Client: Which surface of the target does the binder cover?

Consultant: A mostly helical face of a bacterial VapC family toxin, from a type II toxin-antitoxin system, where hydrophobic and charged side chains mingle. All structures and binding outcomes here are computational predictions, informed guesses rather than measured results.

Client: The target sequence is: MRPMVVDCSVTTGWVLISQSDDYTDAVRDRMATTRAFVPGIWLYEAANVLLQAEKRKIITREDSTEFFQIVKNLPLEIVQKNDGEWSELLLWLAKTHQMTVYDTAYLHLAMDRGYPLATRDKKMASAARLAGVPIFQP

The starting nanobody is: QVQLVESGGGLVQAGDSLRLSCAASGRGIRIYSMGWFRQAPGKERERVASIDLFRGITDYADSVKGRFTISRDNAKRTLYLQMNTLKPEDTAVYYCAAGLGFSRLYWGQGTQVTVSS

Predicted complex (target, then binder):
Amino acid sequence: MRPMVVDCSVTTGWVLISQSDDYTDAVRDRMATTRAFVPGIWLYEAANVLLQAEKRKIITREDSTEFFQIVKNLPLEIVQKNDGEWSELLLWLAKTHQMTVYDTAYLHLAMDRGYPLATRDKKMASAARLAGVPIFQP
Amino acid sequence: QVQLVESGGGLVQAGDSLRLSCAASGRGIRIYSMGWFRQAPGKERERVASIDLFRGITDYADSVKGRFTISRDNAKRTLYLQMNTLKPEDTAVYYCAAGLGFSRLYWGQGTQVTVSS
């Protein structure tokens, strides 16, 4: 099965009911037969989402810890990039598609690897199509 | 926070059947791990039966295999334990447990099952 890049909001849908739907479940289920990739920013975004949920008393710290333990055992790989050359591409993508730089990291990874992108975000999906990146359809 | 309420316990004779129910309510987290545990006086709590929806695994303690069946009704958010051919050694407080994974479980208050000779 073809690997995919996964949007942070999809991964947090695996723990938070409010962010969960049939799409996030389908992406999770696909990982039984394929690998998923996320950019380095994913860890900080996911942790911040869980921290905010903890502050609102929606989940406990133990729930957040359990989520990261579960994800550690999934075929989800964090891709770190330390080359400043791609910073100009990220800024250009963000400006062109009216996205945050954080969101463009996902699109850039999918473009760089030639993998489909799993996302529900309409701006990210539109930008992906224009860049020739397929959107994962269950 | 997940809230769990067990029901269906009671006093029965050896050889009888009993069905335990666990109503789950709560907000916030997805639940992939569910199970029934029991604790007899003076003993440590032990797993009786469990479902791991994330991995698609159902598991039973050796002492109850073939006699007990765990099941669930997603629409009603209810977990069941069907206990057949009950033995005095099944006497215990039975606890429902559920969580995102088995390393962090929310617990019910328990329901007493007593099996007399």

Consultant: I number each chain sequentially, without an antibody scheme. The binder's CDR1 lies by target Trp14 and Val15, CDR2 by target Arg28 and Leu74, and CDR3 along the helix bearing Glu62, Asp63 and Glu66.

Client: After Arg104His in CDR3, how well does the nanobody bind?

Consultant: Probably better than before, so this design becomes the current lead. Like the arginine, His104 rests against target Glu62, but it adds a backbone hydrogen bond to target Glu66, as does binder Gly101. The smaller side chain may help the loop settle against the helix.

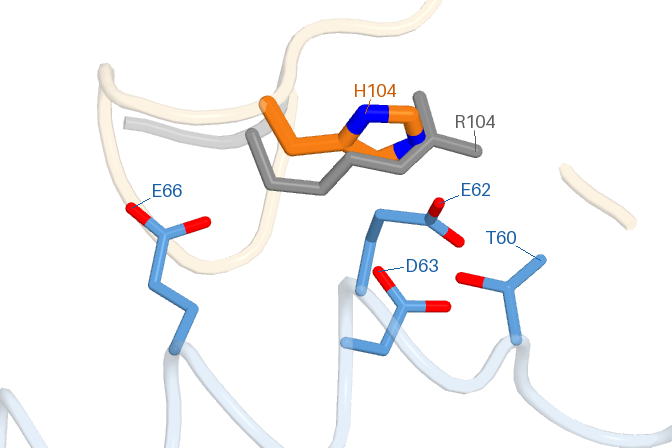
Arg104His near target Glu62, Asp63 and Glu66, with the old side chain gray, the new one orange and target residues blue. Here and below, any dashes link polar atoms that lie close in one sampled model; the text follows the consensus of the predictions, so the two can differ.

Client: What is the net effect of Tyr32His in CDR1, with Leu100Met and His104Arg in CDR3?

Consultant: A predicted gain, and all three are carried forward in the current lead. His32 keeps tyrosine's contacts and adds a hydrogen bond to target Arg28. Flexible Met100 covers target Val15, Glu66, Phe67 and Ile70, as leucine did, and also reaches Asp63. The restored Arg104 now forms salt bridges with target Asp63 and Glu66. Binder Leu53 and Phe54 gain contacts too, while CDR3 loses some hydrogen bonds. No single mutation can take the credit.

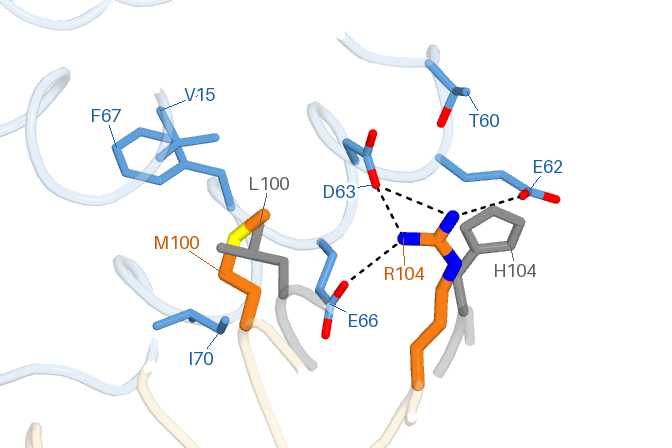
Leu100Met and His104Arg beside target Val15, Asp63, Glu66, Phe67 and Ile70.

Client: Do Arg30Trp, Met100Phe and Arg104Asn leave the target bound more firmly?

Consultant: No, far less firmly by prediction, with no reliable placement of the binder. Two arginines that formed salt bridges disappear, and rigid rings enter two well-packed sites. Any of these could be responsible.

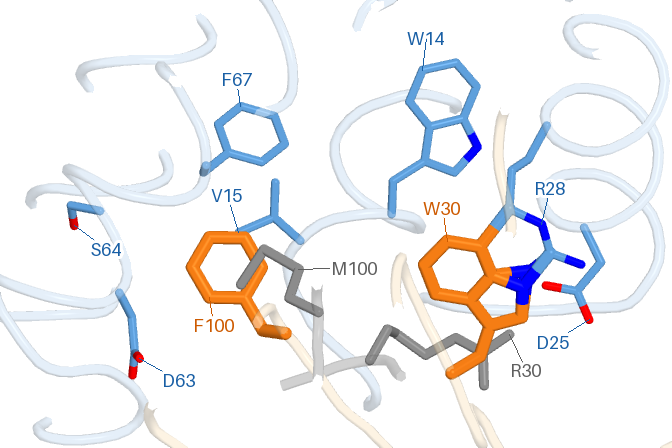
Arg30Trp and Met100Phe with target Trp14, Val15, Asp25 and Phe67.

Client: How does it bind after His32Tyr, Met100Trp and Arg104Lys?

Consultant: Probably far less well, and its position is uncertain. Tyr32 was accommodated earlier and lysine keeps the charge, so I suspect tryptophan crowds target Val15, Phe67 and Ile70, though that mutation isn't isolated.

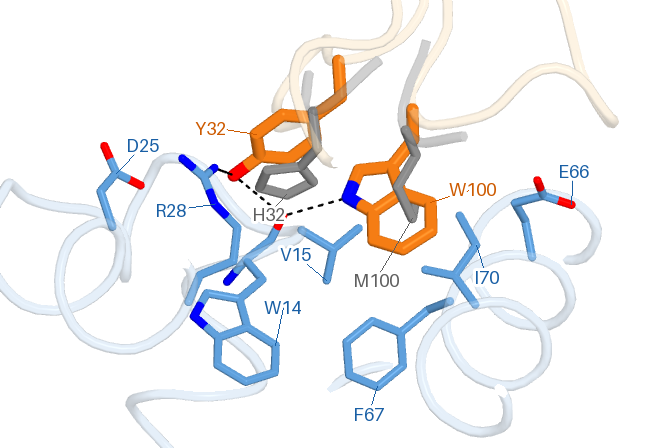
Met100Trp and His32Tyr with target Trp14, Val15, Arg28, Phe67 and Ile70.

Client: What is the net effect of Phe54Tyr in CDR2?

Consultant: A large predicted loss. The ring still touches target Arg28, Ile70 and Leu74, but trades packing against Trp14 for a hydrogen bond to its backbone. The backbone bond to target Ala32 goes, and binder Arg30 leaves target Ile17. Perhaps the hydroxyl costs more to bury than its bond repays.

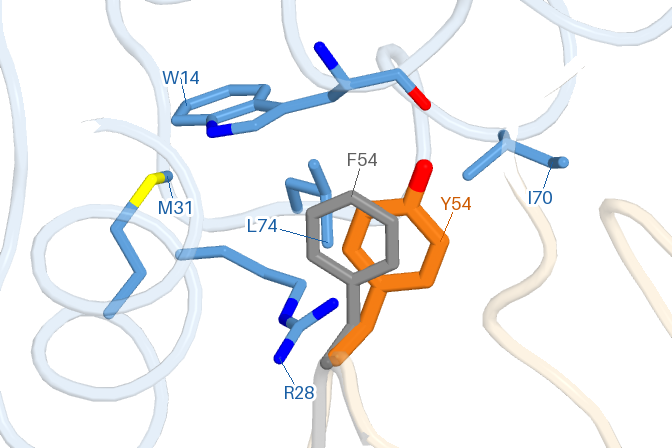
Phe54Tyr among target Trp14, Arg28, Ile70 and Leu74.

Client: Is the hold firmer with Gly28Arg, Phe54Gly and Arg104Leu?

Consultant: No, it is predicted to be much weaker, without a trustworthy arrangement. The binder gives up its CDR2 ring and CDR3 salt bridges, and gains a long side chain where glycine only grazed the target. Their effects can't be separated.

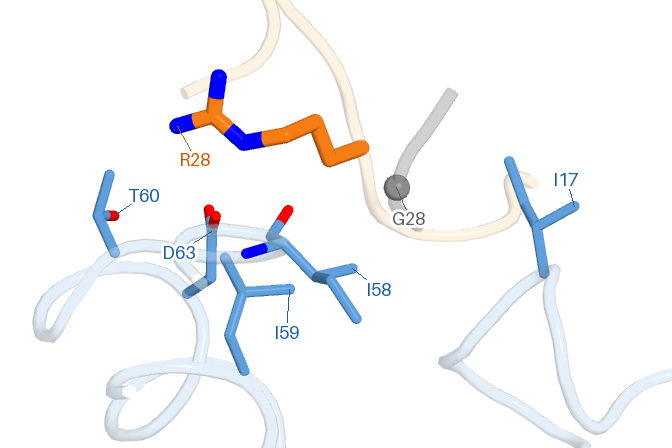
Gly28Arg near target Ile17, Ile58, Ile59 and Asp63.

Client: How does it fare after Ile29Val, Leu53Gly and Arg55Met?

Consultant: It probably binds far less well. Val29 still meets target Asp63, and position 55 stays peripheral. Gly53 swaps packing against target Arg28 for a backbone hydrogen bond. Binder Arg30 loses packing on target Ile17 and Ser20, and binder Phe54 its bond to target Ala32, suggesting that both loops loosen.

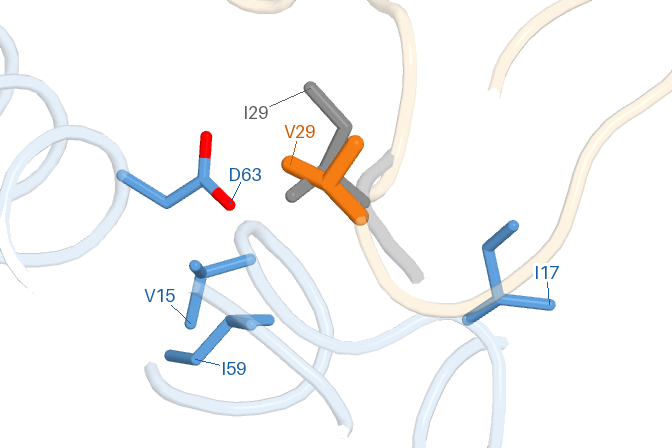
Ile29Val beside target Val15, Ile17, Ile59 and Asp63.

Client: And the net effect of Phe54Trp?

Consultant: Essentially none is predicted, so the current lead stays. Tryptophan covers the same target residues: Trp14, Arg28, Ile70 and Leu74. The bond to target Ala32 disappears, as does binder Met100's contact with target Val15, so neither seems essential. Since a bigger ring fits, size alone is unlikely to explain tyrosine's result.

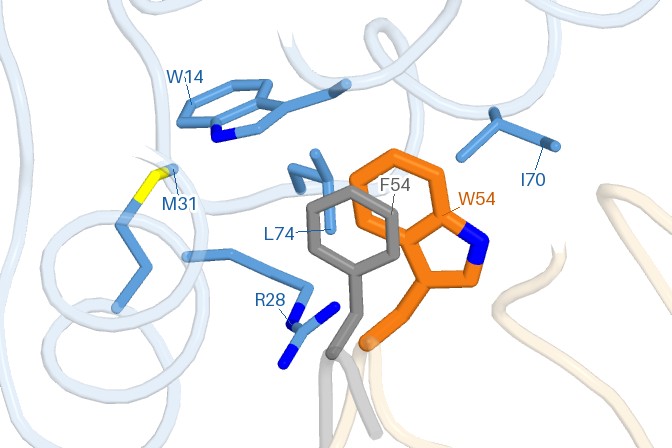
Phe54Trp among target Trp14, Arg28, Ile70 and Leu74.

Client: Does Arg30Trp by itself give a firmer grip?

Consultant: No, a far weaker one is expected. In CDR1, Arg30 lies along target Trp14, Val15 and Ile17, hydrogen-bonds to Ser20 and forms a salt bridge with Asp25. Tryptophan keeps Trp14 and Val15 and reaches Phe67, but loses the rest. The binder shifts, and its His32 loses its bonds to target Trp14 and Arg28. The site appears to need a long chain with a positive tip.

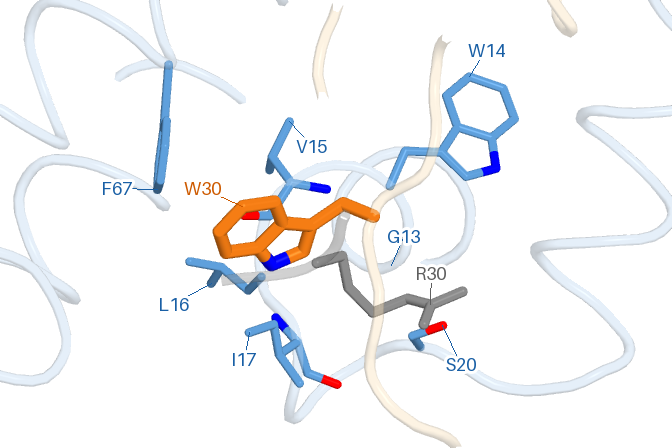
Arg30Trp with target Trp14, Val15, Ile17, Ser20 and Phe67.

Client: How well does it bind after His32Tyr, Leu53Ala and Met100Leu?

Consultant: Probably far less well. Tyr32 matches histidine's contacts, but Leu100 misses target Asp63, Ala53 no longer reaches target Arg28, and binder Phe54 loses target Trp14 and Ala32. This is the starting sequence plus Leu53Ala, and the start already falls far short of the current lead, so alanine needn't be the cause.

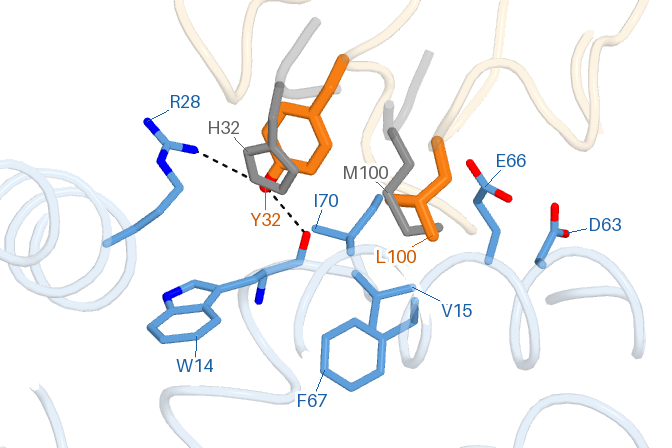
Met100Leu and His32Tyr with target Trp14, Val15, Arg28, Asp63 and Phe67.

Client: What is the net effect of Ile29Leu, Arg55Asn and Arg104Gly?

Consultant: A large computed loss, with no dependable binding position. Glycine can't form the salt bridges to target Asp63 and Glu66 and may slacken CDR3, though the other mutations could contribute.

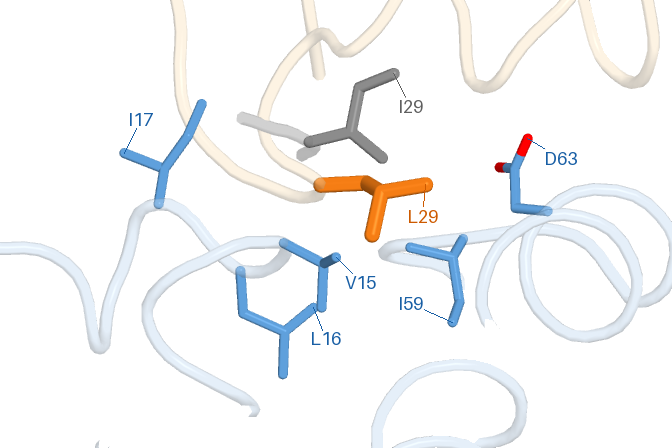
Ile29Leu near target Val15, Ile17, Ile59 and Asp63.

Client: Is the target held more firmly with His32Asp, Phe54Ser and Gly101Arg?

Consultant: No, probably far less firmly, and the model can't place the binder convincingly. Two rings that covered target Trp14 and Arg28 become small polar groups. Arginine may also disturb the binder's backbone where Gly101 bonds to target Glu66.

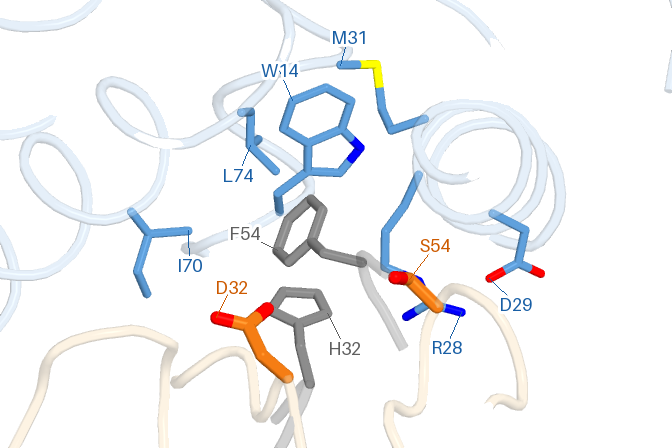
Phe54Ser and His32Asp, laid onto the earlier design's pose, with target Trp14, Arg28, Ile70 and Leu74.

Client: How does it bind after Ile29Tyr, Phe54Ser and Arg104Ser?

Consultant: Probably much less well, with no clear docking position. The serines can supply neither the ring packing nor the salt bridges, and tyrosine adds bulk near target Asp63. Which matters most is unresolved.

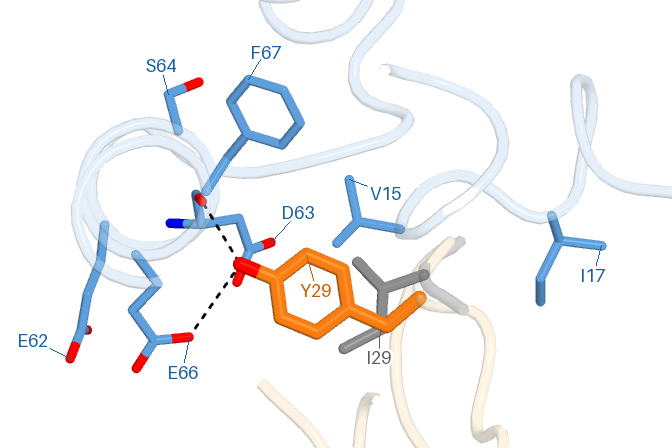
Ile29Tyr near target Val15, Ile17, Asp63 and Phe67.

Client: What is the net effect of Phe54Trp, Gly56Asp and Arg104Lys?

Consultant: A predicted loss. Trp54 keeps the ring contacts, and Asp56, like glycine, only brushes target Ala32. Lys104 pairs with target Glu62 instead of Asp63 and Glu66, while binder Arg30 loses target Ile17. Phe54Trp alone makes little difference, which points to the other mutations or the combination. Lysine's single amino group may span two carboxylates less easily than arginine's broad tip.

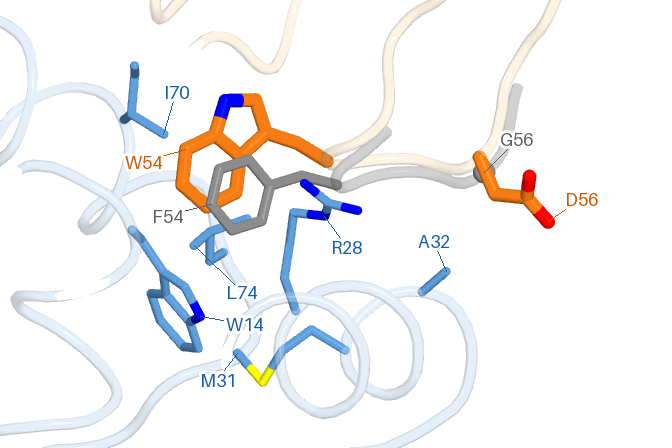
Phe54Trp and Gly56Asp with target Trp14, Arg28, Ala32 and Leu74.

Client: Do Gly26Ile, Gly28Tyr and Phe54Tyr make the hold firmer?

Consultant: No, far weaker in the prediction, and the arrangement is uncertain. Phe54Tyr is already costly alone. The two CDR1 glycines make little or no contact, but replacing them might distort that loop.

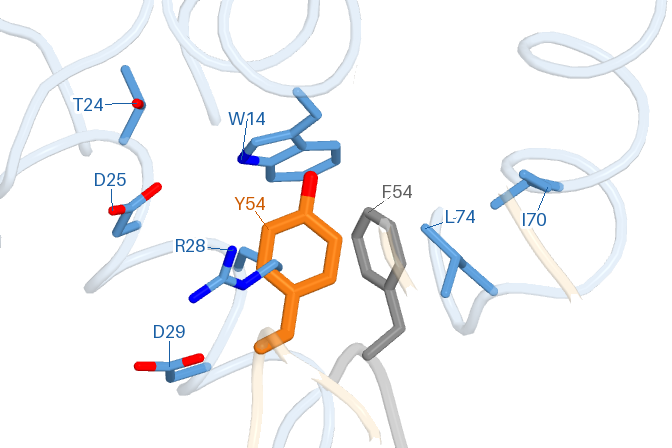
Phe54Tyr, laid onto the earlier design's pose, with target Trp14, Arg28, Ile70 and Leu74.

Client: Which design is best overall?

Consultant: The one with Tyr32His and Leu100Met, and arginine back at 104. Its interface is confidently modelled, and it is predicted to bind far better than the start: QVQLVESGGGLVQAGDSLRLSCAASGRGIRIHSMGWFRQAPGKERERVASIDLFRGITDYADSVKGRFTISRDNAKRTLYLQMNTLKPEDTAVYYCAAGMGFSRLYWGQGTQVTVSS

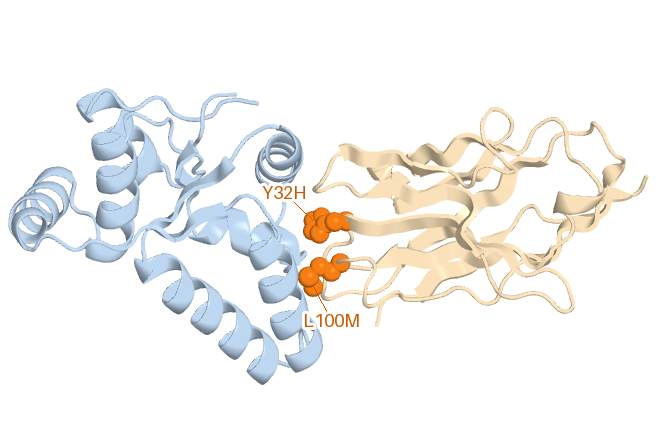
The final complex, target pale blue and binder pale orange, with side chains that differ from the start as orange spheres.

Client: So what does this target want from a binder?

Consultant: The predictions favor arginine at binder position 30, reaching target Ser20 and Asp25, and phenylalanine or tryptophan at 54, against target Trp14, Arg28, Ile70 and Leu74. They favor His32 and Met100 as a pair, the first hydrogen-bonding to target Trp14 and Arg28, the second draped over target Val15, Phe67 and Ile70. With that pair, binder Arg104 bridges target Asp63 and Glu66, although histidine is preferred there in the starting sequence.

The predictions argue most directly against tryptophan at binder position 30 and tyrosine at 54. Large rings at 100, tiny residues at 53 or 54, and replacements for the loop glycines also fare poorly, but appear only alongside other mutations, so those warnings are less certain.